# Minibinder design against a Vibrio AP2/ERF domain-containing protein

Target, the AP2/ERF domain-containing protein from Vibrio: MSTSEESSPSYRFISKANNVYKVSVPKPQGGYRYKSIGSKKIGEGKALKIAVAERNKIGKEEWGKFWSKVLSDNTLLARLPRSLEPVLRRASDKKSQHLEYVSNWMEVDSNGSYIKKGRRYSCEKHGKLGAYIKAKNCLLDAHKSNMELLSFMGRNPIVNLI

Starting binder: SLSRIRRQIRELRKLYRRIQKMDKFEDVYNAVKEYADKFGDEDLAELAEKARKERSREELEDIVKLLLSYLLNEEGYLEFIERLSQ

Folding the sequences together gives this model.
């Protein structure tokens, strides 16, 4: 017997317990929608087919046009930032009282491994607003291909502040 | 103060709407500089002057949008601090 959940991304958001397929589709603004499909009465094959259909139904309802991307890119949701705001903190230099804006984000290498990225901008060197802008732009640039998705998820950039 | 930040935000939203309707780069720069002078915002004045040297209208508009994001964060922080002191 093979472990089908490890070899097939098409079963994403579906897990198997004894005699049940559990659908757990994430929601754009947090939490999950759940559905359980019993397999004992209707059999494993039919129950799995129903679970896939229910997953896709819930996925389209929650994600609309983004569902295909969410389903097919298994690192996407984990690497999306919860905030597009840089963090103001004191520089790690023990002799300094300098403030800096820091931006951190996640990338994925060609092997599917997560890489932590970061940039720091001194408020003394750039001015407080200038450091903010540079740090913010790093986050915007790093996530620009997902800006529409992030906005859909309620994680708004500065766009549409009027 | 919270009231000062809110005034800055309100005036900045008006500024952004105004500059989007302007045709001439120098009018956009002058409007941004007027705002910076009104609130004594030396960081903004410096950034606007850099954009002027490059004659970058896009940079001026981006600075205004990013300043708004910055001020909204400052407003949130001050609201939080004010609630803790009550």
């Amino acid at each position: 017997m093979s472990t089908s959940e490890e070899s097939s991304p098409s079963y994403r958001f579906i897990s198997k317990a004894n005699n049940v397929y559990k659908v757990s589709v994430p929601k754009p603004q947090g939490g999950y929608r759940y559905k359980s499909i019993g397999s004992k009465k209707i059999g494993e094959g039919k129950a799995l087919k129903i679970a896939v259909a229910e997953r896709n139904k819930i996925g389209k309802e929650e994600w609309g046009k983004f569902w295909s991307k969410v389903l097919s890119d298994n690192t996407l949701l984990a690497r999306l930032p919860r905030s597009l705001e840089p963090v103001l903190r004191r520089a790690s230099d023990k002799k300094s009282q300098h403030l800096e804006y820091v931006s951190n984000w996640m990338e994925v290498d060609s092997n599917g491994s997560y890489i932590k990225k970061g940039r720091r901008y001194s408020c003394e060197k750039h001015g407080k607003l200038g450091a903010y802008i540079k740090a913010k732009n790093c986050l915007l640039d790093a996530h620009k291909s997902n800006m529409e998705l992030l906005s859909f998820m309620g994680r708004n950039p500065i766009v549409n502040l009027i | 103060s919270l009231s000062r930040i809110r005034r800055q935000i309100r005036e900045l939203r008006k500024l952004y709407r105004r500059i989007q309707k302007m045709d001439k780069f120098e009018d956009v720069y002058n409007a941004v500089k007027e705002y910076a002078d009104k609130f004594g915002d030396e960081d903004l004045a410096e950034l606007a002057e850099k954009a002027r040297k490059e004659r970058s209208r896009e940079e001026l508009e981006d600075i205004v949008k990013l300043l708004l994001s910055y001020l909204l964060n400052e407003e949130g922080y001050l609201e939080f601090i004010e609630r803790l002191s009550q």

All structures and binding effects here came from computation, not experiment.

Candidate 1. Swapping binder leucine 44 to tryptophan and leucine 66 to asparagine gave a large predicted loss. Leu44, in helix 3, had grazed target Leu129, and Leu66, in helix 4, had rested against target Ile133 and Lys136. The variant could not be placed reliably on the target. Added bulk at 44 or lost hydrophobic surface at 66 could have been responsible.

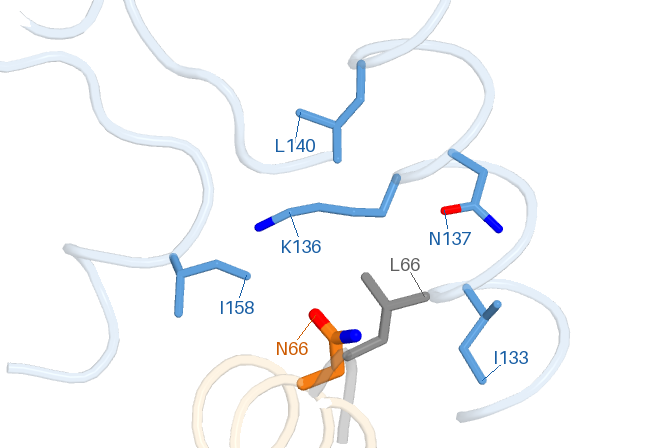
Leucine 66 to asparagine near target Ile133 and Lys136, with the old side chain gray, the new one orange and target residues blue. These views use one predicted model apiece and draw its polar contacts as dashes; the discussion ignores those that don't recur across predictions.

Candidate 2. With leucine 66 to tyrosine alone, the binder was predicted to bind worse. Tyr66 kept the contacts with target Ile133 and Lys136 and added a hydrogen bond to target Asn137. That bond may not have repaid the cost of bringing a hydroxyl into a partly nonpolar site.

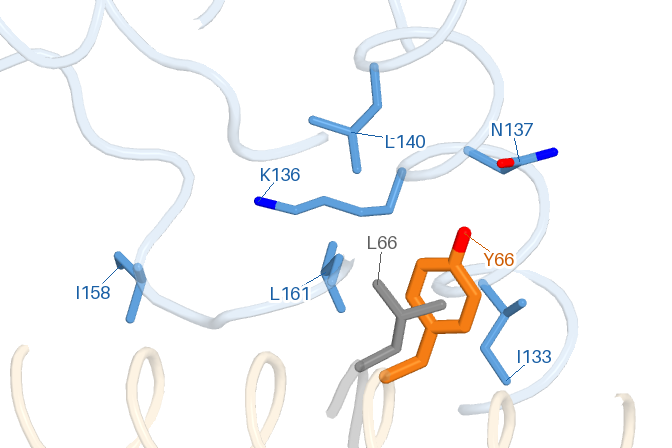
Leucine 66 to tyrosine beside target Ile133, Lys136 and Asn137.

Candidate 3. Arginine 13 to alanine, serine 69 to methionine and glycine 76 to arginine were together predicted to diminish binding. In helix 1, Ala13 gave up arginine's hydrogen bond to the backbone of target Leu161. In helix 4, Ser69 had hydrogen-bonded to target Glu85 and Tyr132, whereas Met69 only brushed the surface. Position 76 made no lasting contact. The missing hydrogen bonds offered a plausible explanation.

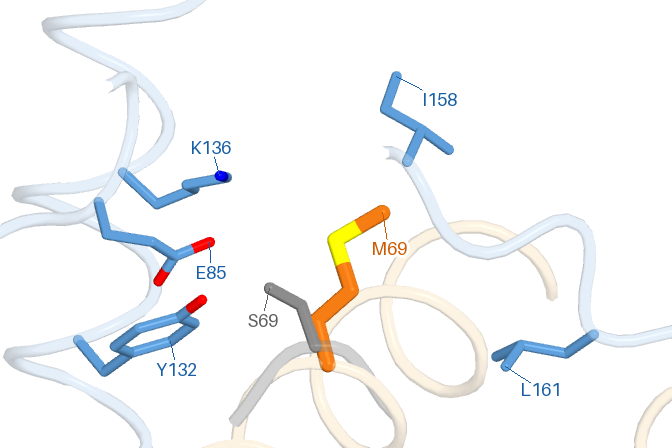
Serine 69 to methionine near target Glu85, Tyr132 and Ile158.

Candidate 4. Serine 69 to phenylalanine with tyrosine 70 to phenylalanine produced a predicted loss. Phe69 lay against target Tyr132, Lys136, Pro157 and Val159 but could not make serine's hydrogen bonds. Phe70 retained target Lys128, Leu129 and Tyr132 and also reached Tyr101. The extra packing apparently did not make up for removing two hydroxyls.

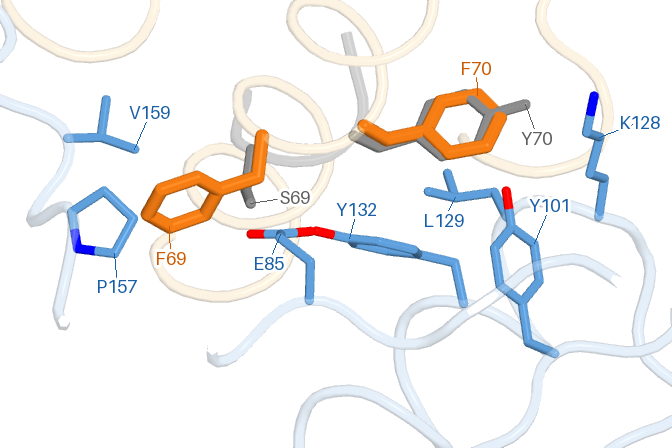
Serine 69 and tyrosine 70, each to phenylalanine, around target Lys128, Tyr132 and Val159.

Candidate 5. Arginine 13 to alanine, leucine 66 to phenylalanine and phenylalanine 80 to alanine were predicted to boost binding, and this became the baseline. Phe66 extended leucine's contacts to target Asn137 and Val159, and binder Lys65 settled against target Val159 and Ile162. Position 13 left the interface, position 80 stayed outside it, and binder Glu74 lost its salt bridge to target Lys128. Broader nonpolar packing at 66 was a reasonable explanation, although that swap was not isolated.

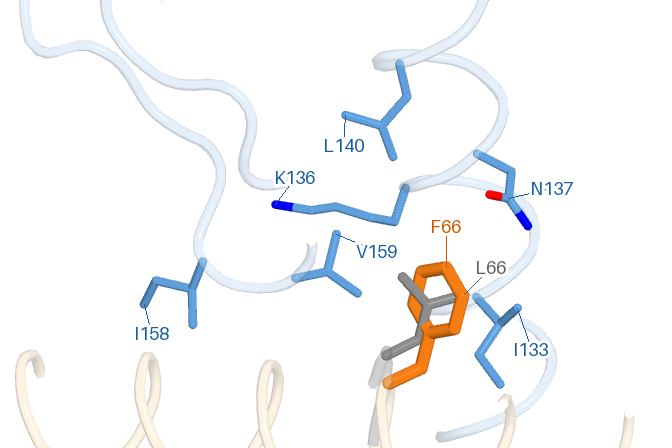
Leucine 66 to phenylalanine among target Ile133, Lys136, Asn137 and Val159.

Candidate 6. Lysine 65 to valine plus serine 69 to tyrosine left predicted binding essentially unchanged, so the baseline stayed. The shorter Val65 lost target Val159 and Ile162. Tyr69 spread across target Tyr132, Lys136, Leu140 and Ile158, hydrogen-bonding to Asn156 and, through its own backbone, to Tyr132. These effects may have offset each other.

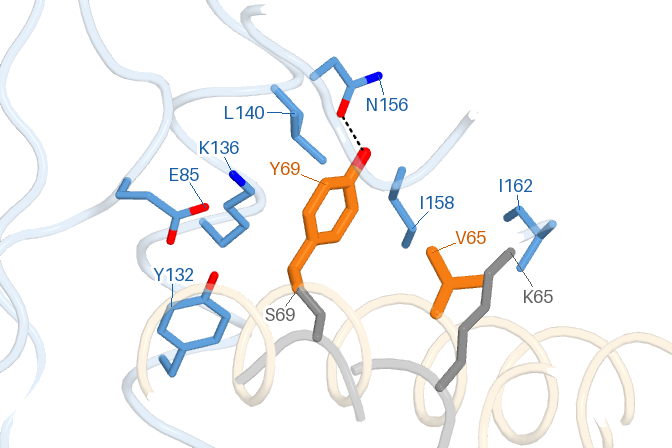
Serine 69 to tyrosine and lysine 65 to valine near target Tyr132, Asn156 and Ile162.

Candidate 7. A predicted gain followed leucine 12 to alanine and lysine 24 to arginine, and both were carried forward. Neither position, in helix 1 and a loop respectively, held a contact with the target before or after. Elsewhere, binder Leu44 met target Leu129 and the Glu74 salt bridge to target Lys128 returned, while binder Tyr70 and Asn73 each lost a hydrogen bond. Any benefit was presumably indirect.

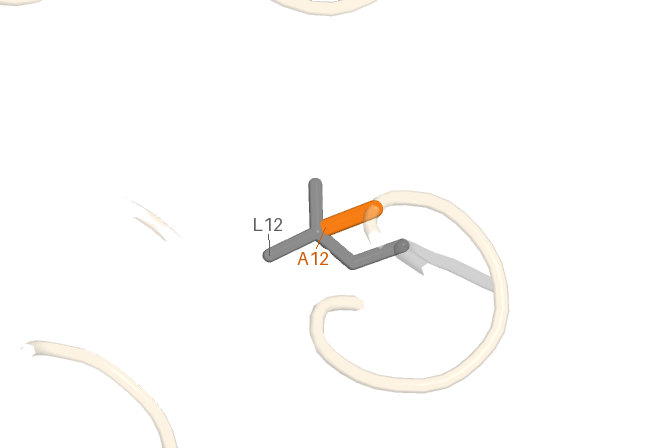
Leucine 12 to alanine, with no target residue close enough to draw.

Candidate 8. Leucine 67 to arginine, in helix 4, was predicted to bind far worse. Both side chains touched target Leu129, though binder Phe66 lost its contact with target Asn137. The likely problem was a charged group pressed against a hydrophobic side chain, where it would be poorly solvated.

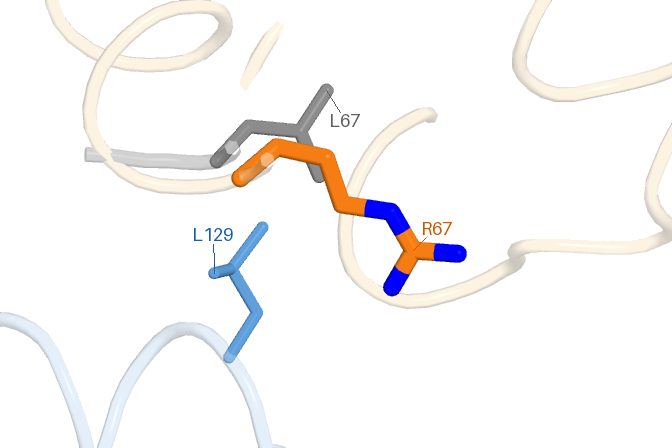
Leucine 67 to arginine beside target Leu129.

Candidate 9. Serine 69 to methionine with glutamate 74 to valine brought a large predicted loss. Met69 still touched target Tyr132 and Val159 but lost the Tyr132 hydrogen bond and the Ile158 contact. Val74, in helix 4, could not replace glutamate's salt bridge to target Lys128. Either missing polar interaction could have contributed.

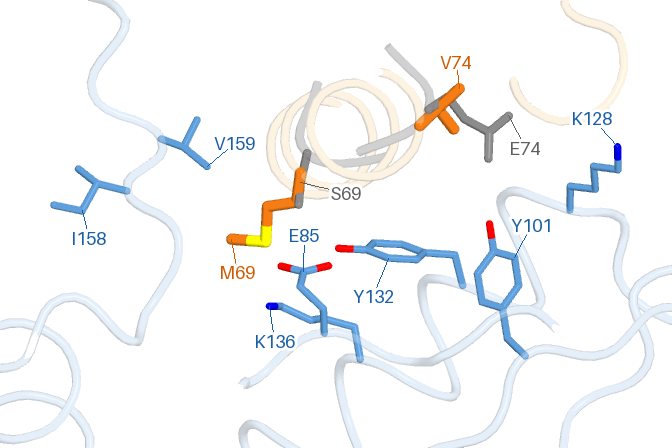
Serine 69 to methionine and glutamate 74 to valine near target Lys128, Tyr132 and Val159.

Candidate 10. Glutamate 46 to arginine, in helix 3, was predicted to bind better and became the baseline. Glu46 had made no lasting target contact, and Arg46 only skimmed target His126. Binder Ser69 gained a hydrogen bond to the backbone of target Val159. The swap alone produced the gain, but so faint a contact hardly explained it.

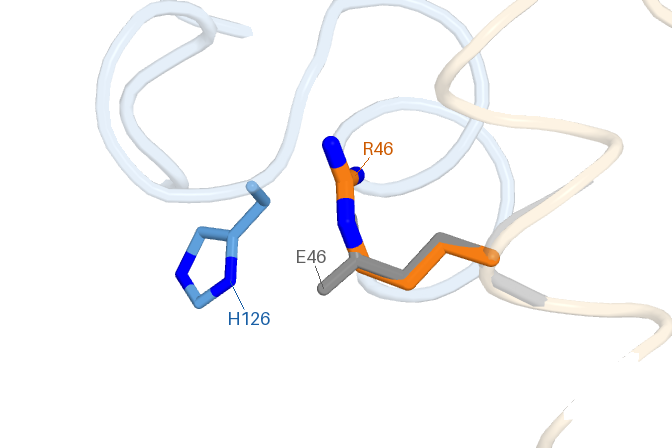
Glutamate 46 to arginine near target His126.

Candidate 11. Phenylalanine 66 to isoleucine and leucine 72 to phenylalanine were predicted to diminish binding sharply. Ile66 kept target Ile133 and Lys136 and picked up Tyr132, but no longer reached Leu140 or Val159. Phe72, also in helix 4, traded leucine's contacts with target Ile158 and Ile162 for Val159, and binder Lys65 and Leu68 both left target Ile162. The reshaped surface probably fitted the target's hydrophobic tail less well.

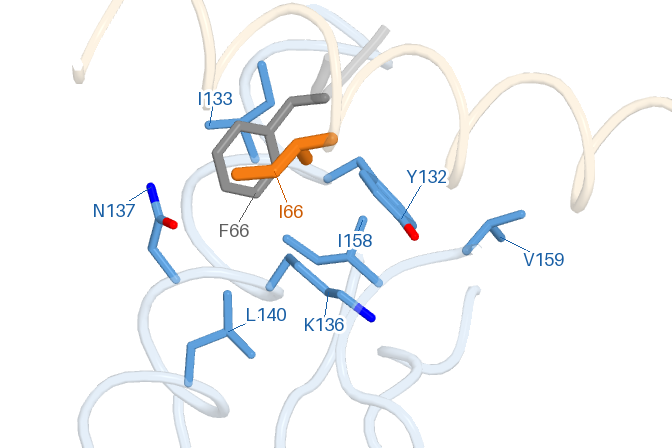
Phenylalanine 66 to isoleucine among target Ile133, Lys136, Leu140 and Val159.

Candidate 12. For leucine 47 to phenylalanine with serine 69 to glutamate, the predicted loss was large. Phe47, in helix 3, shifted from target Leu129 to Gly130 and Ile133. Binder Leu44 also lost that leucine, and Asp43 lost its hydrogen bond to the backbone of target Lys128. Glu69 formed a salt bridge with target Lys136 but sat near the like-charged target Glu85 and lacked serine's bond to Tyr132. Displacement of helix 3, repulsion or both may have outweighed the new pairing.

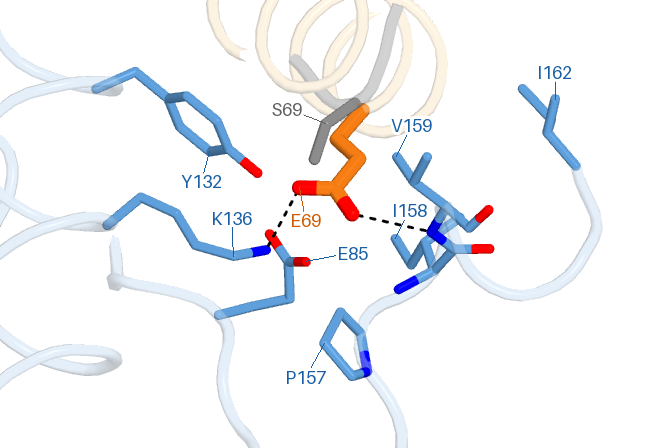
Serine 69 to glutamate near target Glu85, Tyr132 and Lys136.

Candidate 13. After aspartate 43 to leucine, phenylalanine 66 to valine and tyrosine 70 to glutamine, the binder was predicted to bind much worse. No dependable bound arrangement emerged. The swaps removed Asp43's hydrogen bond to the target backbone and both aromatic rings flanking target Tyr132 and Ile133, so the cost could not be assigned to one position.

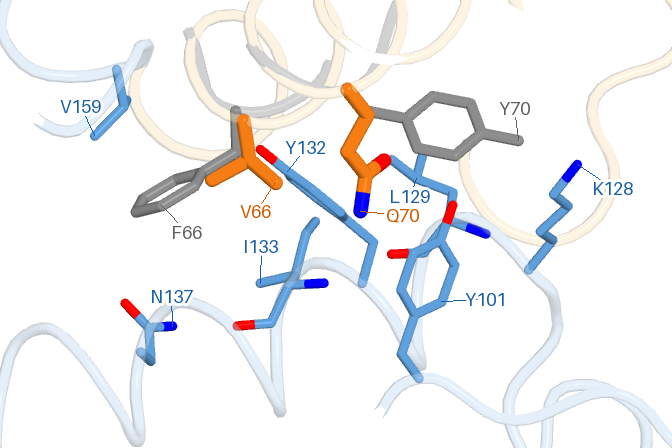
Phenylalanine 66 to valine and tyrosine 70 to glutamine, overlaid on the earlier design's pose near target Leu129, Tyr132 and Ile133.

Candidate 14. Tyrosine 16 to isoleucine, lysine 65 to alanine and phenylalanine 66 to asparagine gave a steep predicted loss. Ile16, in helix 1, no longer reached target Ile162. Ala65 lost that residue too and only grazed target Val159, while Asn66 retained just target Ile133. The smaller side chains probably left too much hydrophobic surface uncovered.

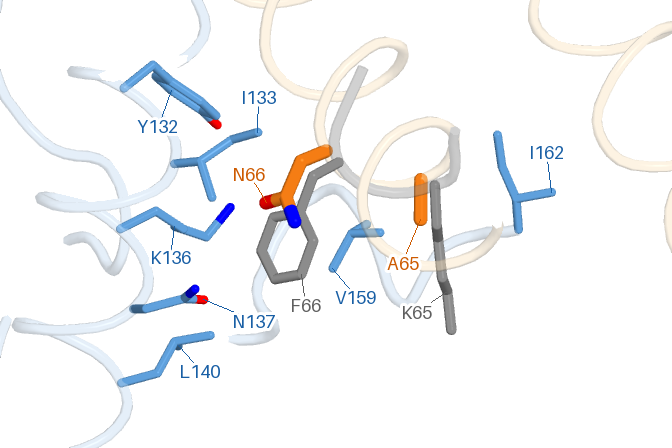
Phenylalanine 66 to asparagine and lysine 65 to alanine near target Ile133, Val159 and Ile162.

Candidate 15. Glutamine 20 to methionine with phenylalanine 66 to tyrosine was predicted to bind worse. Position 20, in helix 1, stayed clear of the target. Tyr66 again hydrogen-bonded to target Asn137, but lost phenylalanine's contact with target Leu140, and binder Ser69 lost its bond to the backbone of target Val159. Together with candidate 2, this suggested that the hydroxyl suited the site poorly.

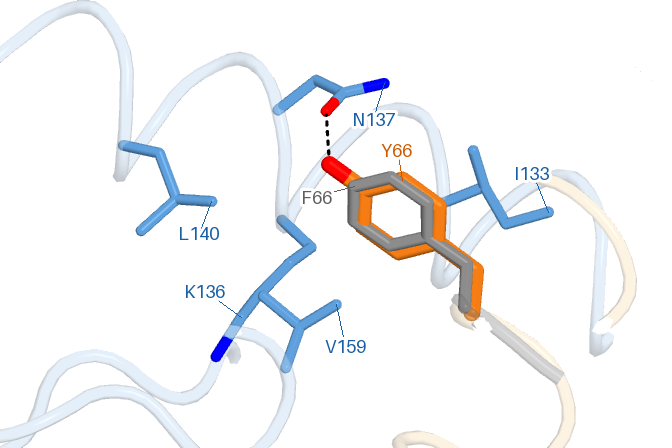
Phenylalanine 66 to tyrosine among target Ile133, Asn137, Leu140 and Val159.

Candidate 10 was the best overall, with a confidently modelled interface and a large predicted gain over the start. It carried leucine 12, arginine 13 and phenylalanine 80 to alanine, lysine 24 and glutamate 46 to arginine, and leucine 66 to phenylalanine.

Final binder: SLSRIRRQIREAAKLYRRIQKMDRFEDVYNAVKEYADKFGDEDLARLAEKARKERSREELEDIVKFLLSYLLNEEGYLEAIERLSQ

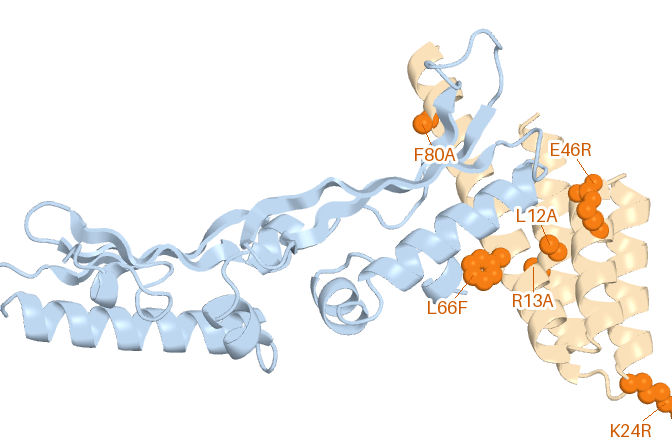
The final complex, with the target pale blue, the binder pale orange and side chains that differ from the start as orange spheres.

For this target, the predictions favored a largely hydrophobic face on binder helix 4, supported by helix 3. Position 66 did best as phenylalanine, covering target Ile133, Lys136, Leu140 and Val159. Binder Leu44, Leu47, Leu67 and Tyr70 gathered around target Leu129, while Tyr16, Lys65, Leu68 and Leu72 supplied long or nonpolar side chains against the target's tail, from Ile158 to Ile162.

The favored polar groups were binder Ser69, bonding to target Tyr132 and the Val159 backbone, and binder Asp43 and Glu74, engaging the backbone and charge of target Lys128. Arginine was preferred to glutamate at 46.

The clearest things to avoid were arginine at 67 and tyrosine at 66, each predicted to diminish binding on its own. Designs with asparagine, valine or isoleucine at 66, or methionine, phenylalanine or glutamate at 69, also showed predicted losses, though always alongside other swaps.